Student: The target is nucleoside 2-deoxyribosyltransferase from Sphingobacterium, possibly one domain of it, and the binder is a 64-residue minibinder.
Target sequence: MNKTQVTVYIAGPISGHDDLNRSAFKTMQDELESLGFHTLNPHEFCESIKSPNPSDPKYYRAGMITLASQATDIIFLDGWQYSAGAQLEHKAAALFGIGIHFSTEDLIRKYSNQ
Starting binder: MTKELKKHDKALDLLGEFLEANRDNRDVPGMKKQFEKKVAKNFSKEEQEALAELVDAIFERMAQ

Co-folded model of the target and the binder:
């Protein structure tokens, strides 16, 4: 599988952060896309939900369905270990056979093997 | 952890146990039916409806 067939779900803490951690998700997304990966950013695919509660179940449900149906790989941002939603996505990824990463270097290494 | 997250966590635990018990089973449509029965046994009808799309996505992935 080459990079154009790789879709990376970006997981990390959202609730409890000032800007819902948007800058960290965007920074990772920009880095991955500059390397040729497709990305799934929860702040983008959940945009239509528009709930005043950042812990609204609709966000978790949308994330889980998107992960299961679209992702080949998942990458975890700093602090994911303290996020119940991200911990659940970690468990799900392991069950779904989705590649689990904690750095862009891991993804580069995986897909640079020629 | 919210009630929604606990519901998903319980469903994933159930799935993990189910997949381990079925590690040699290649009949994905049959496995889906069996797992749906386990969900029906372990969740209310409202909860089953909320989980249905996720279950469909999981088993569609496994069929690929």
């Amino acid at each position: 599988m080459n990079k154009t067939q790789v879709t990376v779900y970006i997981a990390g803490p959202i609730s409890g952060h000032d800007d819902l951690n948007r800058s960290a998700f965007k920074t990772m997304q920009d880095e991955l896309e500059s390397l040729g990966f497709h990305t799934l950013n929860p702040h983008e695919f959940c945009e239509s939900i528009k709930s005043p509660n950042p812990s609204d179940p609709k966000y978790y449900r949308a994330g889980m369905i998107t992960l299961a149906s679209q992702a080949t790989d998942i990458i975890f941002l700093d602090g994911w270990q303290y996020s119940a939603g991200a911990q659940l996505e970690h468990k799900a990824a392991a069950l779904f056979g989705i590649g689990i990463h904690f750095s862009t270097e891991d993804l580069i290494r995986k897909y640079s093997n020629q | 952890m919210t009630k929604e997250l606990k519901k998903h966590d319980k469903a994933l635990d159930l799935l993990g146990e189910f997949l381990e018990a079925n590690r040699d089973n290649r009949d994905v449509p049959g496995m889906k039916k069996q797992f749906e029965k386990k969900v029906a046994k372990n969740f209310s009808k409202e909860e089953q409806e909320a989980l249905a799309e996720l279950v469909d996505a999981i088993f569609e992935r496994m069929a690929q």
Both the structures and the binding outcomes here are computer estimates taken from predicted interfaces; nothing has been measured. The first variant is E4R, near the start of binder helix 1. How does it fare?

Tutor: E4R is computed to be strongly unfavorable, so the starting design remains the current lead. There, binder E4 rests against target P57 and forms a salt bridge with target R61. With R4, the model no longer places the binder confidently. A likely reason is charge: arginine sets a positive group near the positive R61.

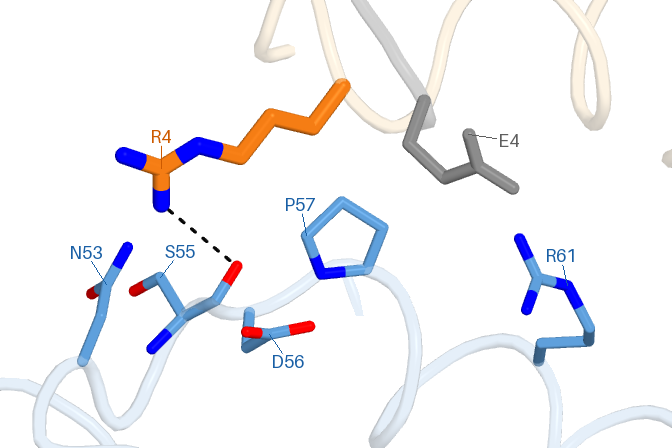
E4R, with the old side chain in gray, the new one in orange and target residues including P57 and R61 in blue. These views use one predicted model apiece and draw its polar contacts as dashes; the discussion ignores those that don't recur across predictions.

Student: Next is L54R, on binder helix 3. What does that substitution do?

Tutor: This one, too, is computed to be strongly unfavorable, and the lead is unchanged. L54 nestles against target M64 and I65, both hydrophobic. R54 leaves no trustworthy placement, probably because a charged side chain is a poor match for that greasy pair.

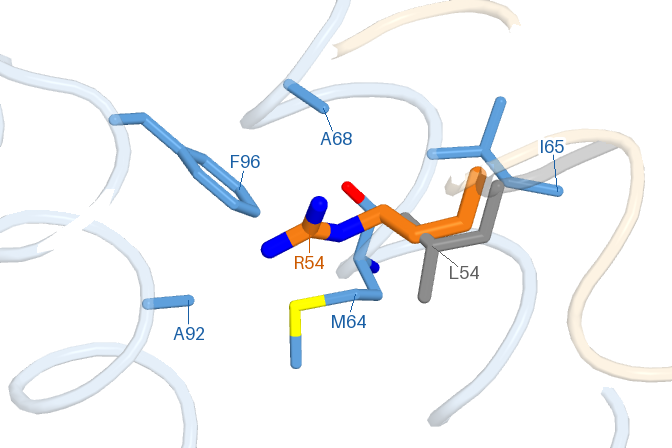
L54R laid onto the earlier design's pose, near target M64 and I65.

Student: Now two substitutions at once: L5V on helix 1 and R61K on helix 3. The binder has its own R61, then, distinct from the target's?

Tutor: Yes, so I'll always say whose it is. The pair is computed to be highly unfavorable and is not carried forward. L5 sits on target Y60 and A84. The side chain of binder R61 hydrogen-bonds to the backbone of target L67, A68 and A71 and also touches I98. Neither V5 nor K61 is placed reliably. Lysine keeps the charge but has fewer hydrogen-bonding groups, which may matter, though the pair can't be split.

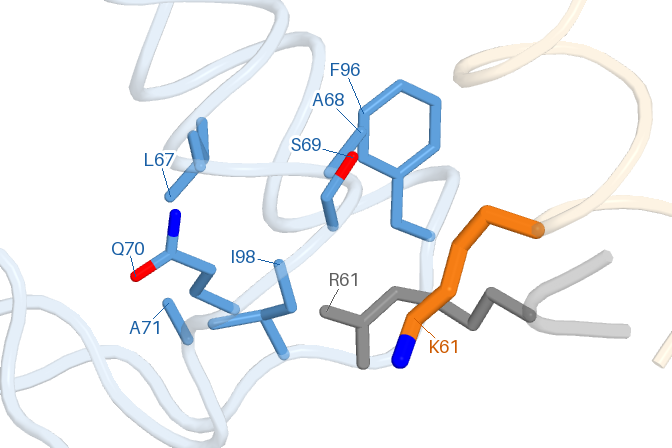
R61K, with target L67, A68, A71 and I98 among the residues drawn.

Student: What about E4G together with L54I?

Tutor: The combination is computed to be unfavorable, though less drastically, and the lead stands. G4 only grazes target P57 and has no side chain to bridge target R61. I54 keeps M64 and I65 and adds contact with target R61. The lost charge at position 4 looks the likelier cause, but nothing here isolates it.

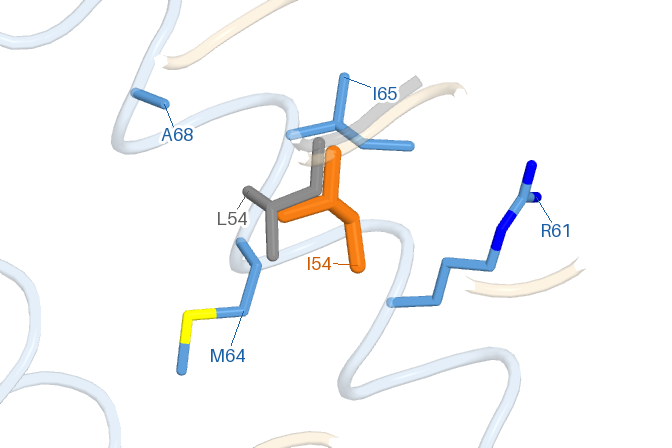
L54I, beside target R61, M64 and I65.

Student: Then R61L, changed alone on helix 3?

Tutor: By computation, R61L is severely unfavorable, so binder R61 stays in the lead. Leucine's side chain cannot make the hydrogen bonds that arginine gives to the backbone of target L67, A68 and A71, and the predicted placement loses its confidence. Here the result belongs to position 61 alone.

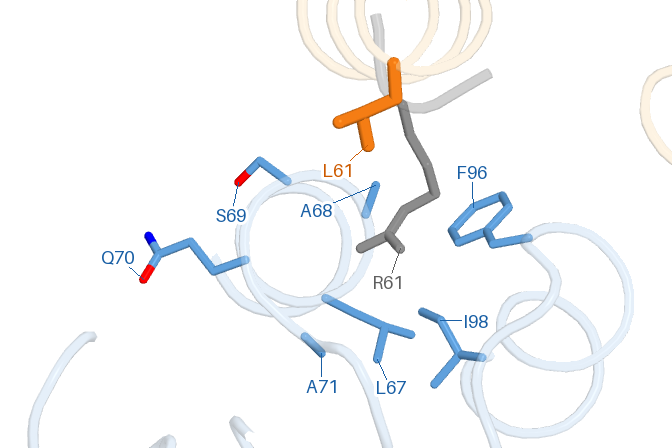
R61L laid onto the earlier design's pose, near target L67, A68, A71 and I98.

Student: And L5F, a larger hydrophobic residue on helix 1?

Tutor: L5F is computed to be neither favorable nor unfavorable, so the current lead is kept. F5 holds A84 and gains L88 but leaves Y60. Nearby, E4 moves onto Y60 and gives up its salt bridge with target R61, H8 leaves that same arginine, and D9 leaves L88. Perhaps these gains and losses roughly cancel.

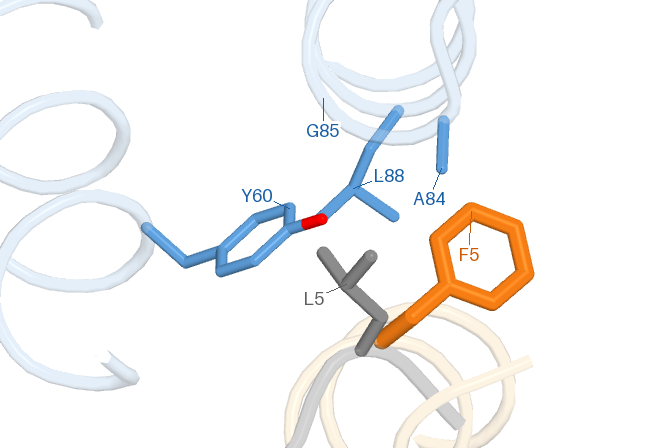
L5F, with target Y60, A84 and L88 among the residues drawn.

Student: Does R61W do any better or worse than the leucine at that position?

Tutor: It lands in the same place: computed to be strongly unfavorable, with the lead unchanged. Tryptophan is large and aromatic but lacks arginine's positive charge and its several hydrogen-bonding groups. The arginine's contacts with the target's backbone are not convincingly replaced, and the placement is again uncertain.

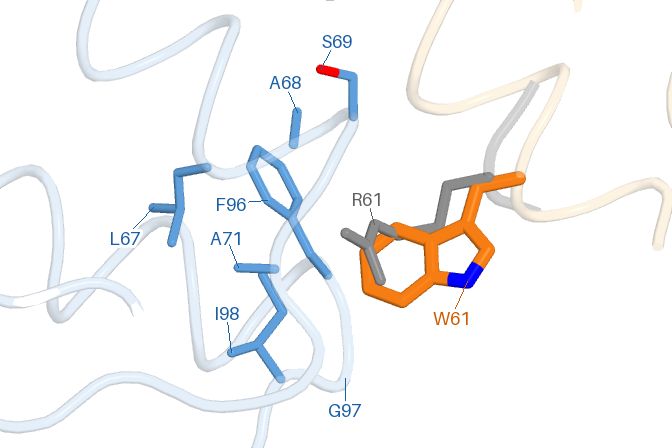
R61W laid onto the earlier design's pose, near target L67, A68, A71 and I98.

Student: The next variant joins L12V on helix 1 with L54F on helix 3.

Tutor: Together they are computed to be very unfavorable, and neither is kept. L12 reaches target L88, K91, A92, L95 and F96, while L54 covers M64 and I65. Neither new side chain is placed with confidence. Valine may be too short to span L12's broad patch, and phenylalanine may be too bulky at 54, but the two effects remain tangled.

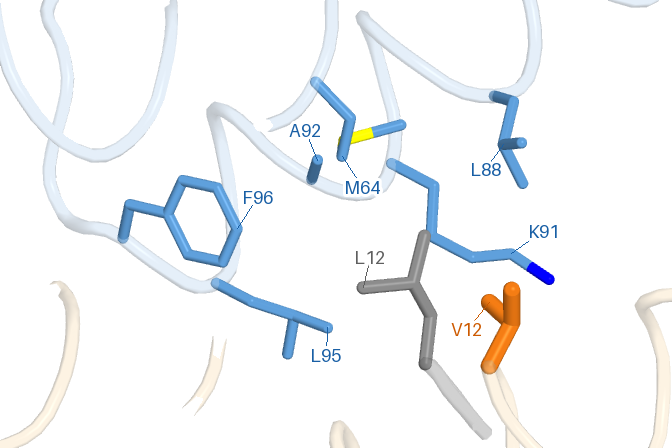
L12V laid onto the earlier design's pose, near target L88, K91, A92, L95 and F96.

Student: Now H8Y on helix 1 with A57V on helix 3?

Tutor: This pair is computed to be strongly favorable, and it becomes the current lead. H8 touches target R61 and L88; Y8 keeps both and adds M64. A57 hardly meets A68 and S69, whereas V57 sits firmly against them. Binder E53 gains a salt bridge with target R61 as E4 loses its own. Binder R61 trades the backbone of L67 for that of F96, and D9 leaves L88. Larger side chains probably fill space at both sites, but credit can't be divided.

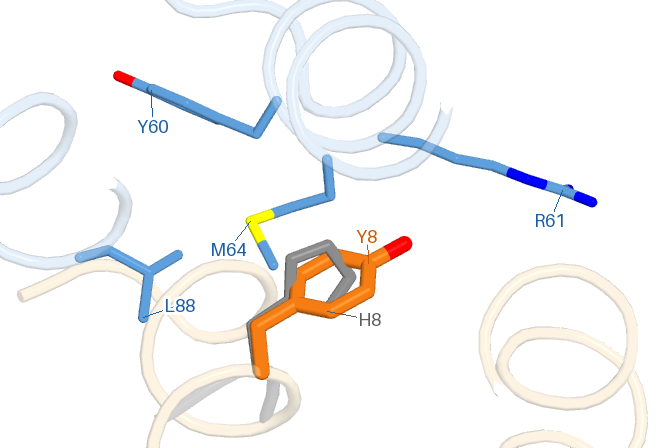
H8Y, beside target Y60, R61, M64 and L88.

Student: Starting from that lead, what do L54M and I58L do on helix 3?

Tutor: They are computed to be strongly unfavorable as a pair, so the lead holds. M54 only skims M64 and I65, where L54 sat snugly. L58 still meets F96, as I58 did. Elsewhere, binder M1 reaches A84 and Y8 loses target R61. The weakened contact at 54 is a plausible cause, not a proven one.

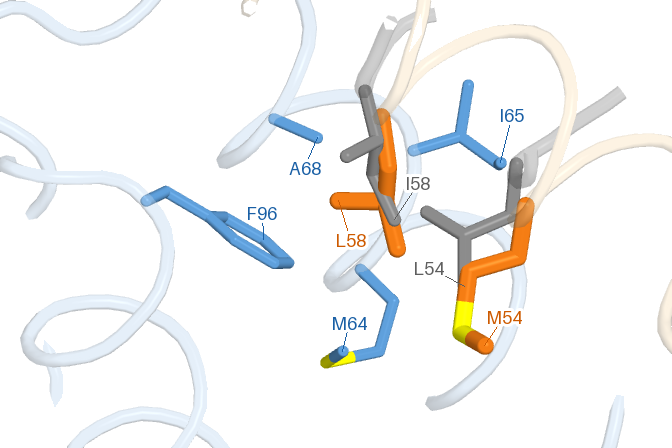
L54M and I58L, near target M64, I65 and F96.

Student: D13E on helix 1 and R61Y on helix 3 come next.

Tutor: Computed to be highly unfavorable, they leave the lead as it was. D13 forms a salt bridge with target K91, and binder R61 now bonds to the backbone of A68, A71 and F96 while touching I98. Neither replacement is placed confidently. E13 keeps its negative charge and Y61 loses arginine's positive one, so position 61 is the likelier culprit, though the pair doesn't prove it.

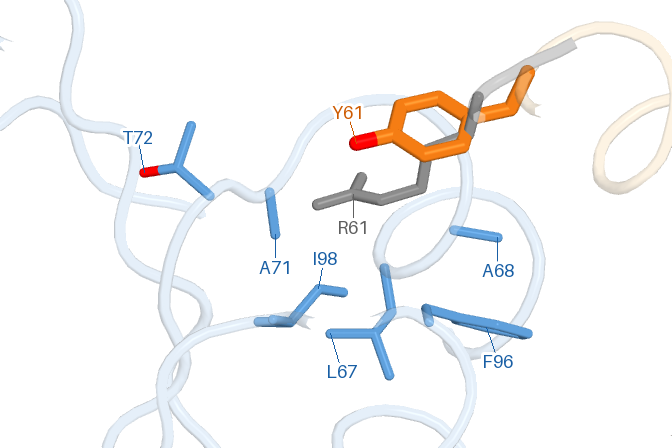
R61Y, with target A68, A71, F96 and I98 among the residues drawn.

Student: Y8K and L15I are both on helix 1. How do they do?

Tutor: The pair is computed to be severely unfavorable, and the lead is retained. Y8 lies on target R61, M64 and L88; L15 only brushes L95 and F96. The model settles on no reliable arrangement. Lysine's positive charge near target R61 may hurt, but L15I changed too.

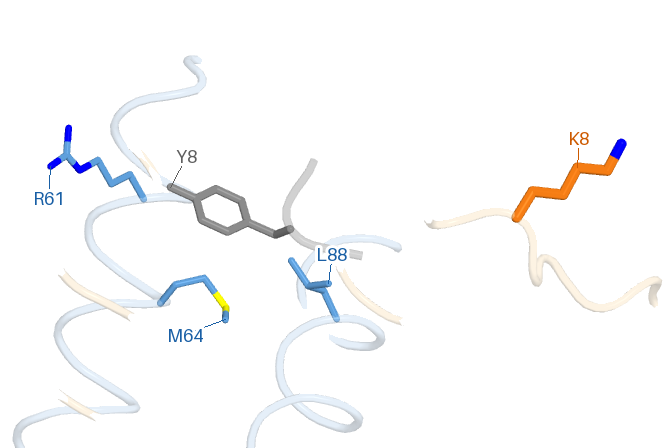
Y8K laid onto the earlier design's pose, near target R61, M64 and L88.

Student: So what happens with L15I alone?

Tutor: Even alone, L15I is computed to be strongly unfavorable, and L15 stays. I15 grazes L95 but no longer F96, and Y8 loses M64. Isoleucine's different branching may fit poorly, yet such small contact changes hardly explain so large a drop. It also means Y8K can't be blamed for the previous result.

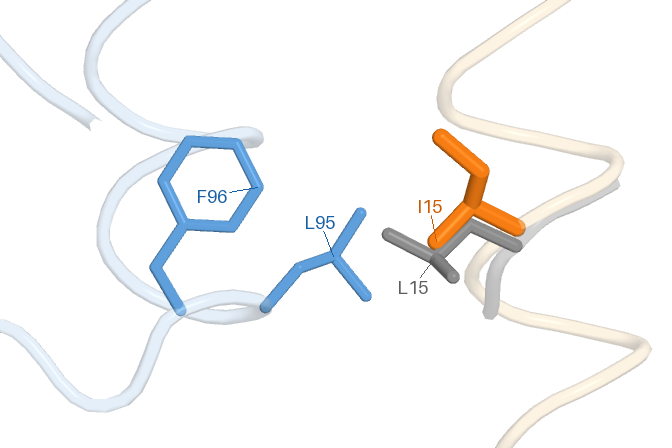
L15I, beside target L95 and F96.

Student: L5E puts a charge on helix 1 where leucine was. What then?

Tutor: The change is computed to be neutral, so the lead keeps L5. E5 remains against Y60 and A84, adds L88 and hydrogen-bonds to Y60. D9 regains L88, while Y8 loses target R61. The polar group seems to find a partner in Y60's hydroxyl, which may offset the lost hydrophobicity.

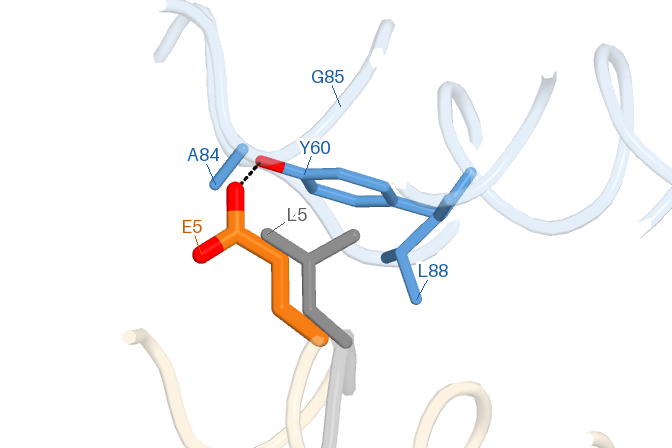
L5E, with target Y60, A84 and L88 among the residues drawn.

Student: And E53F with V57L, both on helix 3?

Tutor: They are computed to be very unfavorable together, and the lead is untouched. E53 bridges target R61 and touches I65; F53 touches both but cannot form a salt bridge. L57 gives up S69 for I65 while keeping A68. Y8 loses target R61 and M64, L5 swaps A84 for L88, M1 gains A84 and D9 gains L88. Losing the acid is a plausible factor, but unisolated.

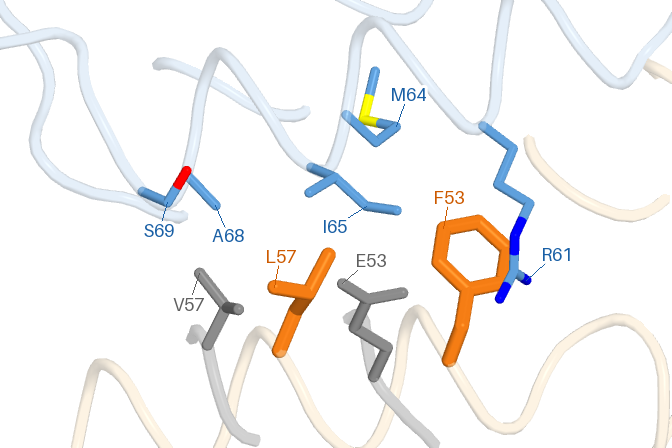
E53F and V57L, near target R61, I65, A68 and S69.

Student: What if V57 becomes lysine instead, as V57K?

Tutor: V57K is computed to be favorable, a plain improvement, and becomes the current lead. K57 keeps S69 but leaves A68, while L15 gains F96. Lysine may simply suit the polar serine better than valine does, though these modest contact changes don't fully explain the gain.

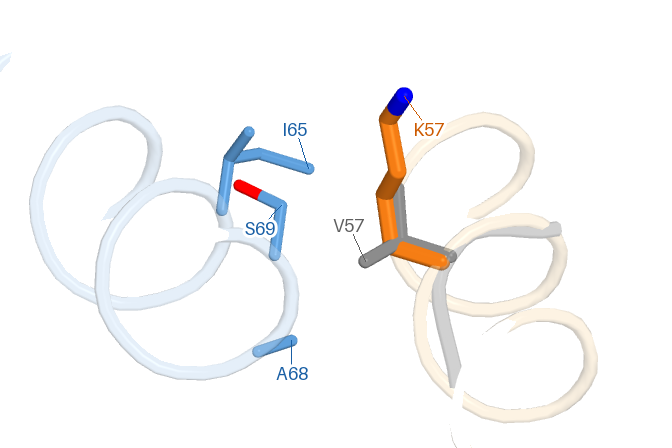
V57K, beside target I65, A68 and S69.

Student: A50E is also on helix 3. Does an added acid help there?

Tutor: No shift is predicted: A50E is computed to be about neutral, and the lead stays put. Both A50 and E50 merely skim target R61. The charges are opposite, but the new acid probably doesn't engage closely enough to count.

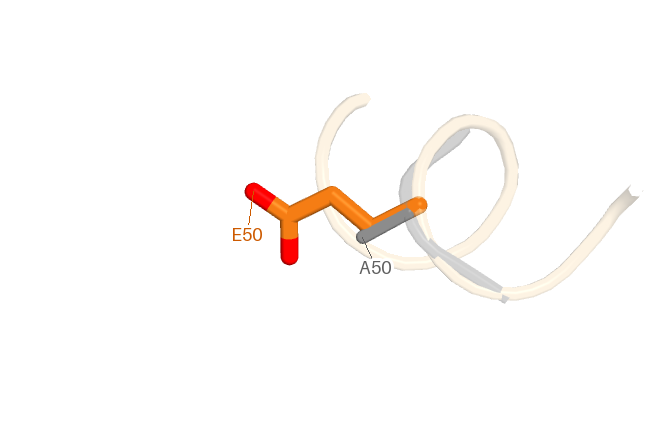
A50E, with no target residue close enough to be drawn.

Student: Two tryptophans next: L5W and Y8W on helix 1.

Tutor: That double change is computed to be strongly unfavorable, so the lead survives. Oddly, contacts don't shrink. W5 keeps Y60 and A84, adds L88 and hydrogen-bonds to A84's backbone; W8 touches the same Y60, R61, M64 and L88 as Y8. Excess bulk is one possibility, but the contacts don't explain the result.

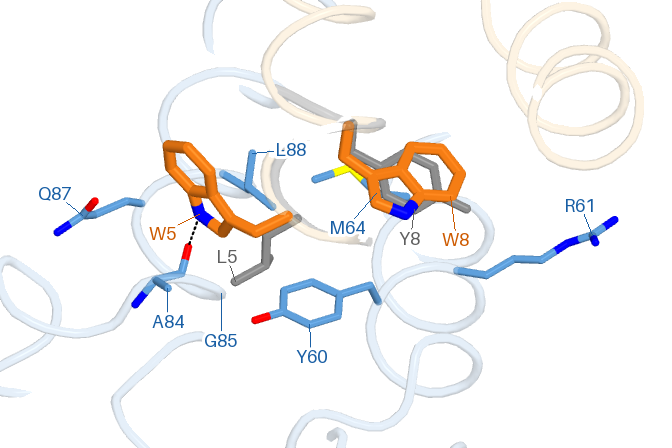
L5W and Y8W, near target Y60, R61, M64, A84 and L88.

Student: And L5M with D9E, also on helix 1?

Tutor: This pair is computed to be unfavorable, to a moderate degree, and isn't adopted. M5 keeps Y60 and A84 and adds G85 and L88, while E9 preserves D9's salt bridge with K91. Nothing in these contacts accounts for the decline.

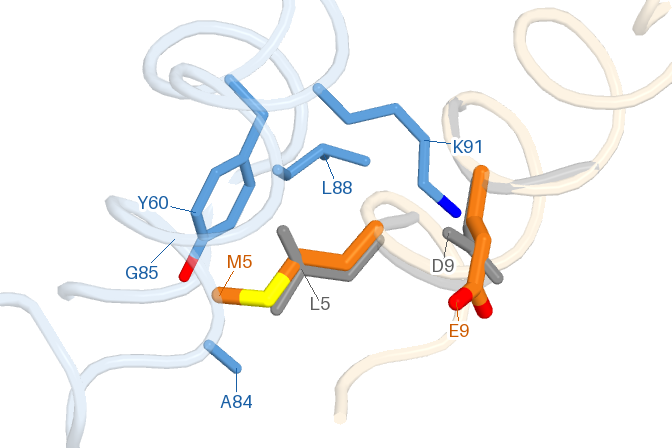
L5M and D9E, near target Y60, A84, G85, L88 and K91.

Student: Which design stands at the end, and how does it compare with the start?

Tutor: The lead carrying H8Y and lysine at 57, computed to be far more favorable than the starting design.
Final binder: MTKELKKYDKALDLLGEFLEANRDNRDVPGMKKQFEKKVAKNFSKEEQEALAELVDKIFERMAQ

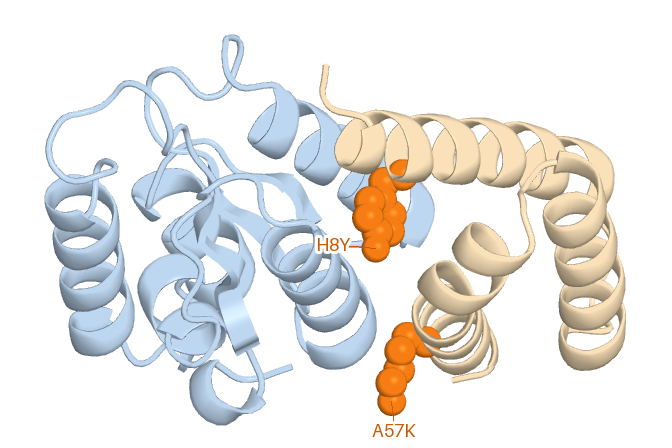
The whole final complex, with the target in pale blue, the binder in pale orange and the side chains that differ from the start as orange spheres.

Student: What does this target want from a binder, then?

Tutor: The predictions favor arginine at binder position 61, bonding to the backbone around target A68 and A71. Leucine and tryptophan each fail there alone; lysine and tyrosine fail only in company. They also favor leucine at 54, against M64 and I65, and at 15, near L95 and F96: L54R and L15I each fail alone. Leucine at 12 and isoleucine at 58 look useful on the hydrophobic patch around F96, but were tested only in pairs.

Acids suit the target's positive residues: E53 faces R61, and D9 and D13 face K91, though their replacements were never isolated. At position 4, avoid arginine. Tyrosine at 8 arrived in a winning pair, so its own share is unknown. Lysine at 57 beats valine directly. Position 5 tolerates phenylalanine or glutamate without gain, and position 50 seems indifferent. Above all, the predictions caution against counting contacts: the two tryptophans kept theirs and still fared badly.